# Fitting a nanobody to the loops of a hydrolase

The site on this hydrolase posed a mixed chemical problem. Built mostly from loops, it set aromatic rings, which favor burial, beside charged and polar groups, which need new partners when they lose their water. A nanobody had to accommodate both with its three binding loops, CDR1, CDR2 and CDR3.

Target sequence: MSTPPITGEHGFLLLHGWQNRRPAAHWQSWLADRLTARGHAVTHPQLPEPDDPDLDTWLGELRTHLTASRPRTVVCHSLACLLWLHAAARGLVPAPVDRVLLVAPPSGSVLKGYAEVAAFAPPPVTPAHLAAAATYTRLVAADNDPYCPDGAAAVYAEPLGLPVDVLPGEAHLDLDAGYGSWPSLLDWCLDPSNSTPVTPR

Starting nanobody: QVQLQESGGGLVQAGGSLRLSCAASGYNLRLLNTAWYRQAPGKEREFVAAIGIFGYLEYADSVKGRFTISRDNAKNTVYLQMNSLKPEDTAVYYCAAWRLDSGPEDYYWGQGTQVTVSS

Here is the predicted structure of the unmutated complex.
Amino acid sequence: MSTPPITGEHGFLLLHGWQNRRPAAHWQSWLADRLTARGHAVTHPQLPEPDDPDLDTWLGELRTHLTASRPRTVVCHSLACLLWLHAAARGLVPAPVDRVLLVAPPSGSVLKGYAEVAAFAPPPVTPAHLAAAATYTRLVAADNDPYCPDGAAAVYAEPLGLPVDVLPGEAHLDLDAGYGSWPSLLDWCLDPSNSTPVTPR
Amino acid sequence: QVQLQESGGGLVQAGGSLRLSCAASGYNLRLLNTAWYRQAPGKEREFVAAIGIFGYLEYADSVKGRFTISRDNAKNTVYLQMNSLKPEDTAVYYCAAWRLDSGPEDYYWGQGTQVTVSS
């Protein structure tokens, strides 16, 4: 018996990364539009000072959105992946969300090269921290992301025991890589079984 | 707010070399992706070379092995070293810079510098 698509009041929280001002052409904006058109509650907030972000401020914003909108699915791109890892490591998610998708996390070595984002470098996070924050956590990353040169599968998925979709040749999964729409990611969002593969745009 | 100023263009014979400079003000180029584009008369603007925030390099196939992009963070300047120039390299060369996850409509552009390669 197949599981029907998610419909109705399934809340989504979409979190952008460093320097991002939620451009209309970005796949997260496209996703928000597609999910809203299907009747879902979608929050895609502008996190403050995206060029020079403060970790504690962004954690406060995340907690506010988790409390106010109570999303069931959280989708993080780039720096927001590290925001989520910090929140999980600190126990700032009071009850687990259903699902988290971590898209293209940058590595700690790259982040430490820039004072503006060095504080977001990965915390000492464990699989137990992630399980307390979300029932299901999945990673999506390219094999050639310049912001994670050792590969996010090796840096994050293997040590944390995460299911992962590796997308060959797709770089940072951003506008420069052509990610304005992403049908398979929308399909994943609508599939409560978590079985839909996330594939290139 | 970010302003880009190209220099170093001119007339050069085929086989020669030129070095273009793109000086930035109003923001630190180490925090931006930067690229060179060019536009010949009657043609669309085309990508030449890019250097990303973290040093990722990309070149158009037509310039690989002849052109080198580099950045000097202390001078807040990006360079394009153009060697073995050909008449088909004749164009106005534009410097562009952009924040992560910006679309082309949000790029910062310089005014352009003319490169003319005579045979």

All structures and binding effects here were computed, not measured. Residues are numbered sequentially along each chain, without an antibody numbering scheme, and each trial was made from the best design so far and compared with it.

## The aromatic patch and its surroundings

The first trial, I53A/S102N/G103L, made the nanobody far less likely to bind, by the model. Its I53 had rested against the target's Y114 and made a backbone hydrogen bond to it, while S102 and G103 only grazed the target's L175. The variant had no reliable modelled pose, so the loss could not be traced to one edit.

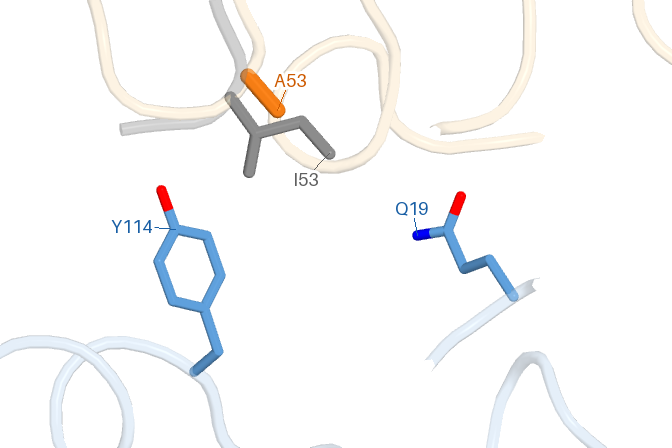
I53A near target Q19 and Y114, with the old side chain in gray, the new one in orange and target residues in blue. These views use one predicted model apiece and draw its polar contacts as dashes; the text goes by what most predictions agree on, which may be fewer bonds.

With F54Y/L100I/S102R, computed binding fell sharply. The binder's F54 had nestled among the target's W18, V110, Y114 and Y147, and its L100 lay against W18, Q19 and Y147. An added hydroxyl, a shifted branch or a bulky arginine might have spoiled the fit, but no dependable pose emerged to show which.

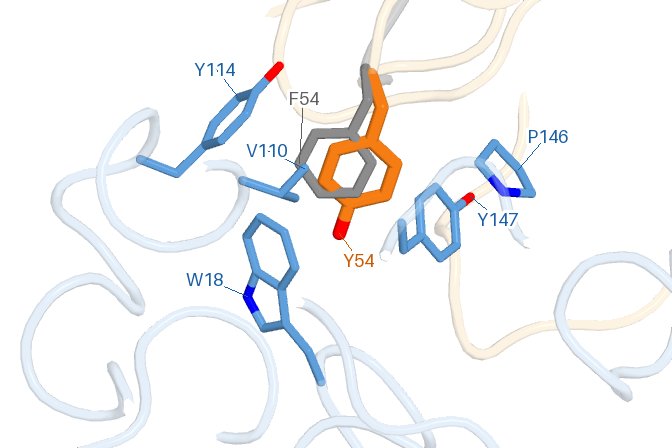
F54Y, laid onto the earlier design's pose, among target W18, V110, Y114, P146 and Y147.

Next came N28T/L31N/W98G, and computed binding again dropped steeply. The binder's N28 had no lasting contact, but L31 had covered the target's W18, Y114 and E116, and W98 had lain against and hydrogen-bonded to the target's D176. Losing so much nonpolar surface was a plausible cause, although the variant could not be placed with confidence. The starting design remained the best so far.

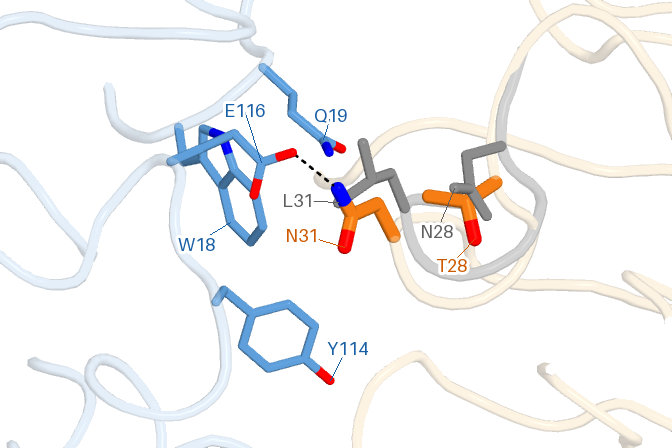
L31N and N28T, with target W18, Q19, Y114 and E116.

## Around the target's D176 and H26

G52R made the design more likely to bind, by the model, and was carried forward. Where glycine had made no stable contact, arginine reached the target's D176 and formed a salt bridge, the probable source of the gain. Nearby, the binder's N33 lost its hydrogen bond to D176, and a backbone hydrogen bond to the target's Y114 passed from binder I53 to F54.

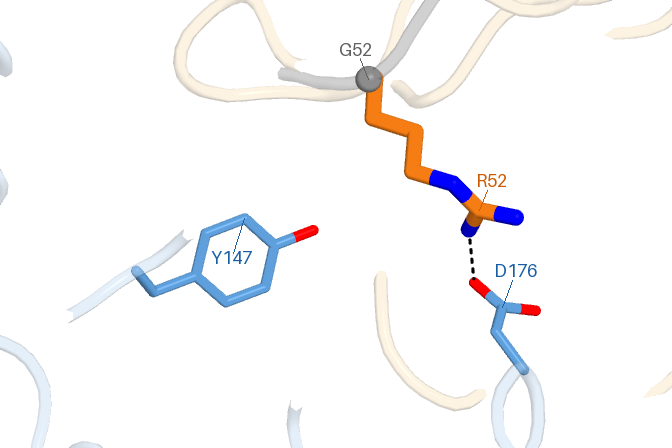
G52R beside target Y147 and D176.

D101R sent computed binding far down. The binder's aspartate had hydrogen-bonded to the target's N20, H26 and the backbone of L175, despite sitting near the like-charged D174. Arginine might seem a better neighbor for that acid, yet it gave no credible pose. It was probably too long for the space, and its side chain could not accept hydrogen bonds as aspartate did.

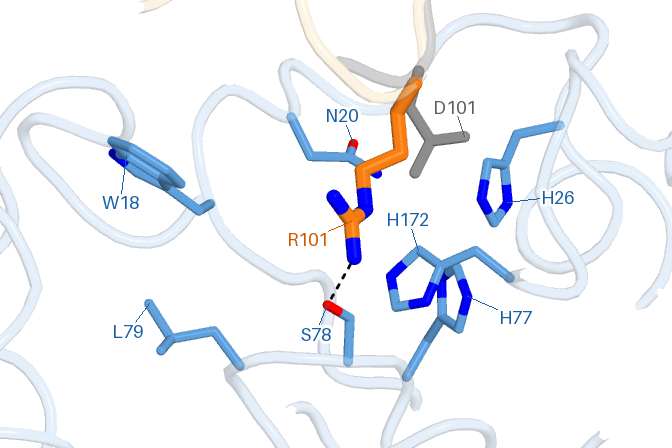
D101R among target residues including W18, N20, H26 and H77.

At the same position, D101I left computed binding about level. Isoleucine gave up the aspartate's hydrogen bonds and leaned on the target's Q19 and N20. Other contacts shifted too: the binder's N33 and R52 gained hydrogen bonds to target Y147, while its L31 and W98 lost theirs to Q19 and D176. New contacts and relief from charge repulsion may have balanced the losses. Aspartate stayed.

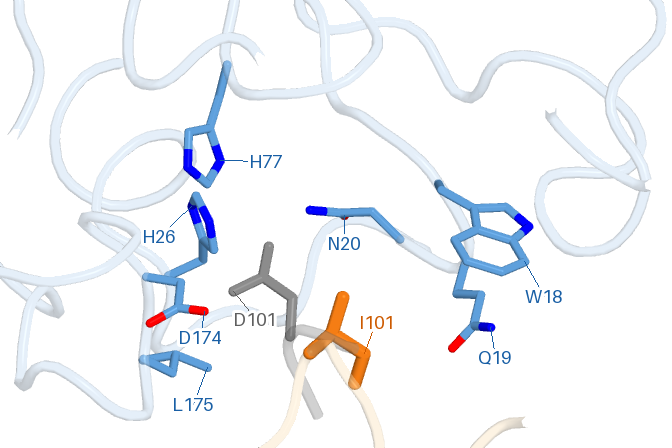
D101I with target Q19, N20, H26, D174 and L175.

Computed binding went up with G103A, which joined the best design so far. The alanine only brushed the target's A25 and L175, while the binder's D101 gained packing against target N20. Such light contacts explained little, though alanine is less flexible than glycine and may have steadied CDR3.

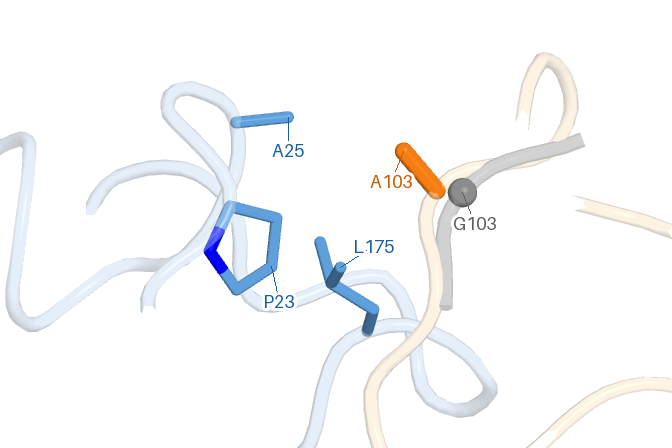
G103A near target P23, A25 and L175.

## Nonpolar side chains across the loops

The N28T/L31V/F54V variant was more likely to bind, by the model, and all three edits were kept. T28 still made no lasting contact. V31 retained the target's W18 and Y114 and the backbone hydrogen bond to Q19, but no longer reached E116. V54 gave up target W18 and V110, kept Y114 and Y147, and added P146. The binder's I53 also regained its backbone bond to Y114. Smaller side chains may have let the loops settle better, but no single edit could be credited.

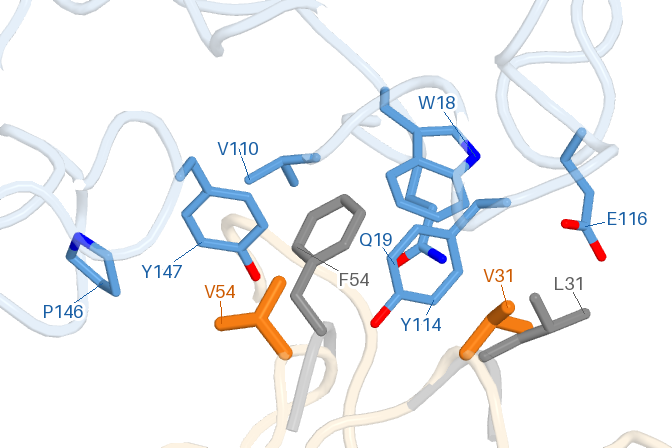
F54V and L31V with target W18, Y114, E116, P146 and Y147.

W98Y made little difference to computed binding and was not adopted. Tyrosine, like tryptophan, lay against the target's D176 and hydrogen-bonded to it, suggesting that either aromatic donor could serve. The binder's V31 and L100 lost some packing at no evident cost.

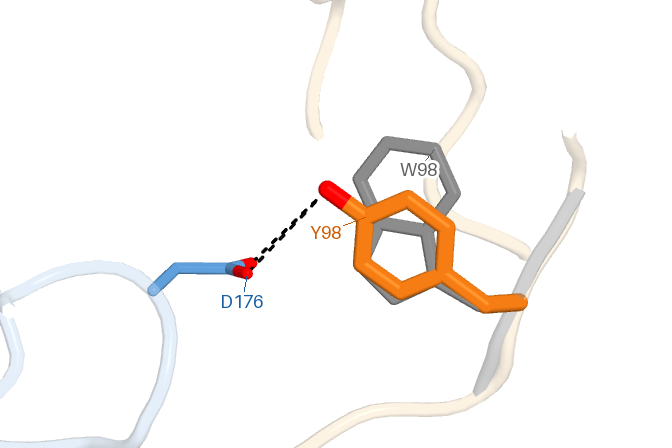
W98Y beside target D176.

After V31K/I53T/Y107R, the model rated the nanobody much less likely to bind. K31 formed a salt bridge with the target's E116, R107 formed another with D176, and T53 hydrogen-bonded to Y147. However, positions 31 and 53 both stopped packing against the target's W18 and Y114, and binder L100 lost its packing with Y147. The new polar pairs apparently could not repay the loss of nonpolar cover.

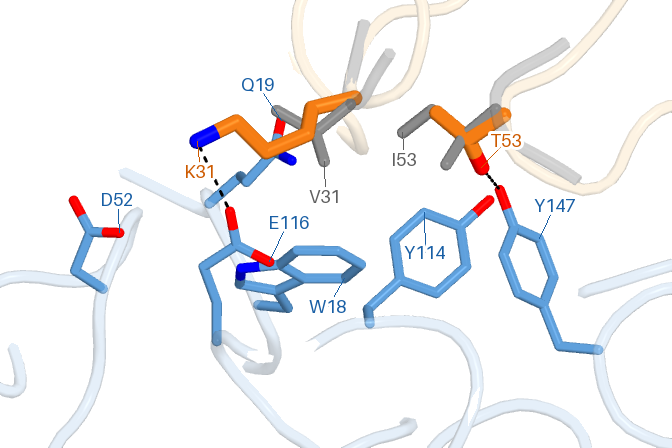
V31K and I53T with target W18, Q19, Y114, E116 and Y147.

Computed binding held roughly steady with L100T. Threonine lost leucine's packing against the target's W18 and Y147, but kept the backbone bond to Q19 and added hydrogen bonds to Q19 and Y147. Here, trading nonpolar for polar contact seemed to break even, and leucine remained.

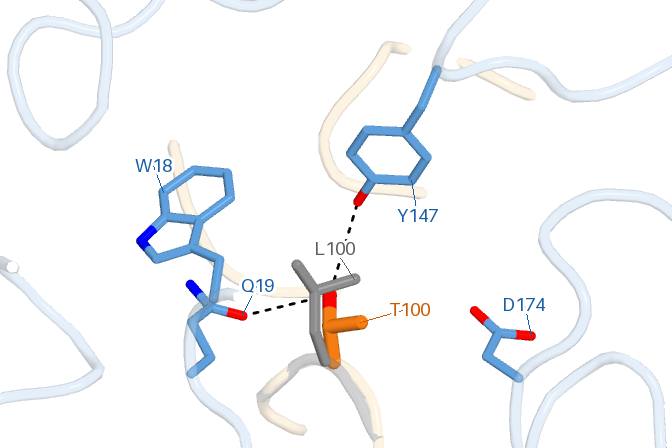
L100T among target W18, Q19, Y147 and D174.

## The charged contacts and their neighbors

R52T left the design about as likely to bind, by the model. The salt bridge to the target's D176 disappeared, and threonine found no lasting partner. The contacts did not explain why this cost so little. Perhaps the intervening edits had made the bridge dispensable, or part of the earlier gain came simply from replacing glycine. Arginine was retained.

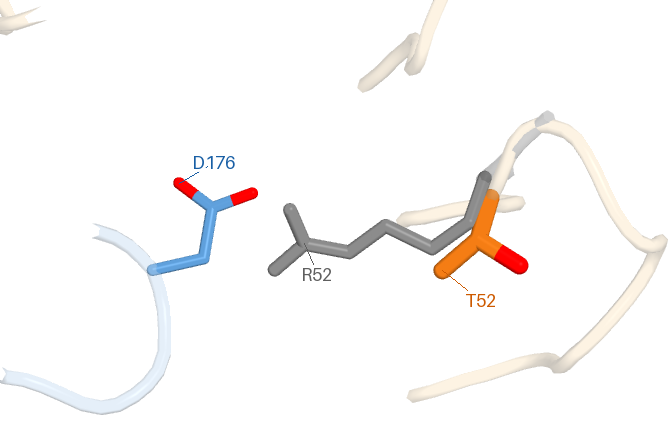
R52T beside target D176.

Swapping one positive side chain for another, R99K, produced no real change in computed binding. Lysine preserved the salt bridge to the target's D51 and the contact with Q19, and still sat near the target's positively charged R21. The shared charge probably mattered more than the shape, and R99 stayed.

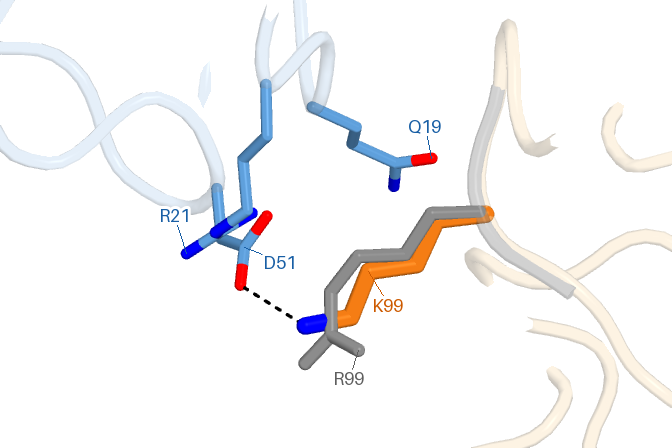
R99K with target Q19, R21 and D51.

Y27T/W98N/D101T brought a large fall in computed binding. T27 lost the tyrosine's contact with target D51, and N98 scarcely reached D176. T101 still touched the target's H26 but lacked the aspartate's hydrogen bonds. Since D101I had shed those bonds without harm, the missing aromatic rings or the combined losses may have been responsible.

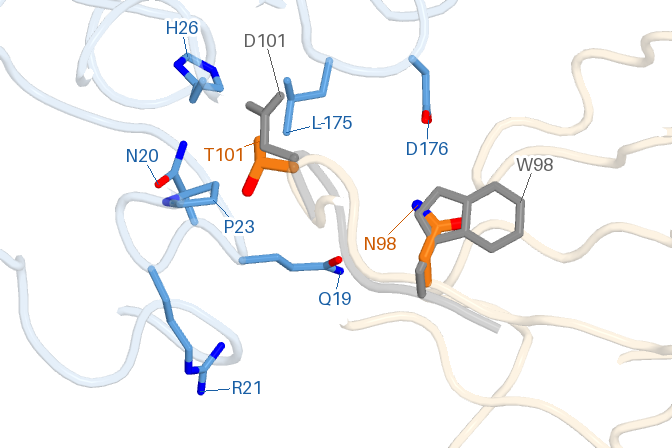
D101T and W98N with target N20, H26, L175 and D176.

With V31L/R52L/V54F, computed binding went down. L31 and F54 recovered their earlier packing, including the target's E116 and V110, while L52 exchanged the salt bridge for contact with target Y147. The result was consistent with a preference for the valines, though leucine at 52 could also have contributed.

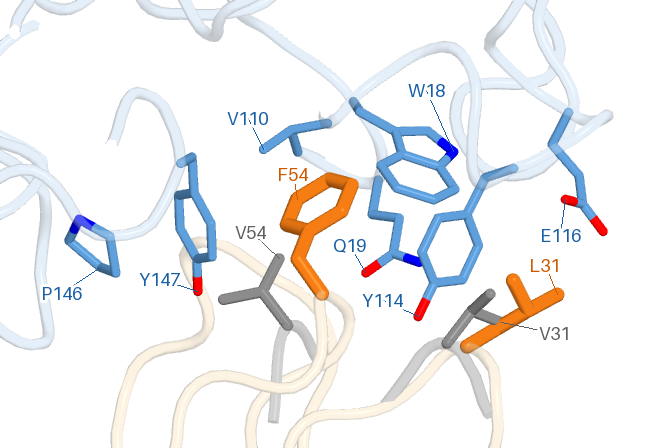
V54F and V31L with target W18, V110, Y114, E116 and Y147.

## What the site asked of a binder

The best design overall carried N28T/L31V/G52R/F54V/G103A. It was far more likely to bind than the starting nanobody, by the model, and its interface was predicted with confidence.

Final sequence: QVQLQESGGGLVQAGGSLRLSCAASGYTLRVLNTAWYRQAPGKEREFVAAIRIVGYLEYADSVKGRFTISRDNAKNTVYLQMNSLKPEDTAVYYCAAWRLDSAPEDYYWGQGTQVTVSS

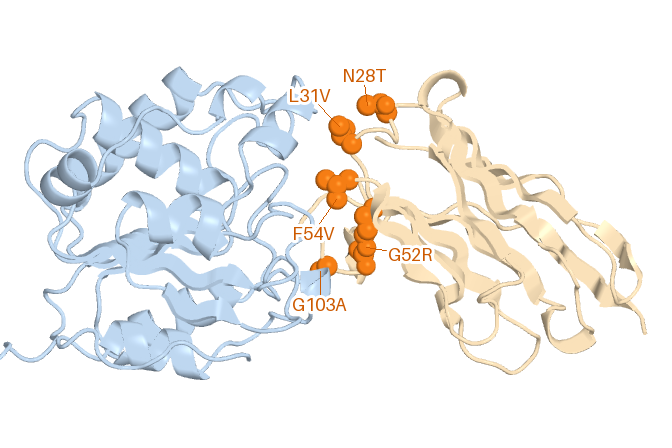
The final complex, with the target in pale blue, the binder in pale orange and side chains that differ from the start as orange spheres.

The predictions favored compact nonpolar side chains at binder positions 31, 53 and 54, covering the target's W18, Y114, P146 and Y147, with backbone hydrogen bonds to Q19 and Y114. In CDR3, they supported an aromatic hydrogen-bond donor at 98 facing target D176, a positive charge at 99 facing target D51, and alanine over glycine at 103. There was latitude elsewhere in the binder: arginine or threonine at 52, leucine or threonine at 100, and aspartate or isoleucine at 101.

The clearest single edit to avoid was arginine at 101. The predictions also disfavored combinations that removed the ring at 98 or put polar side chains at 31 and 53, even when those combinations added salt bridges.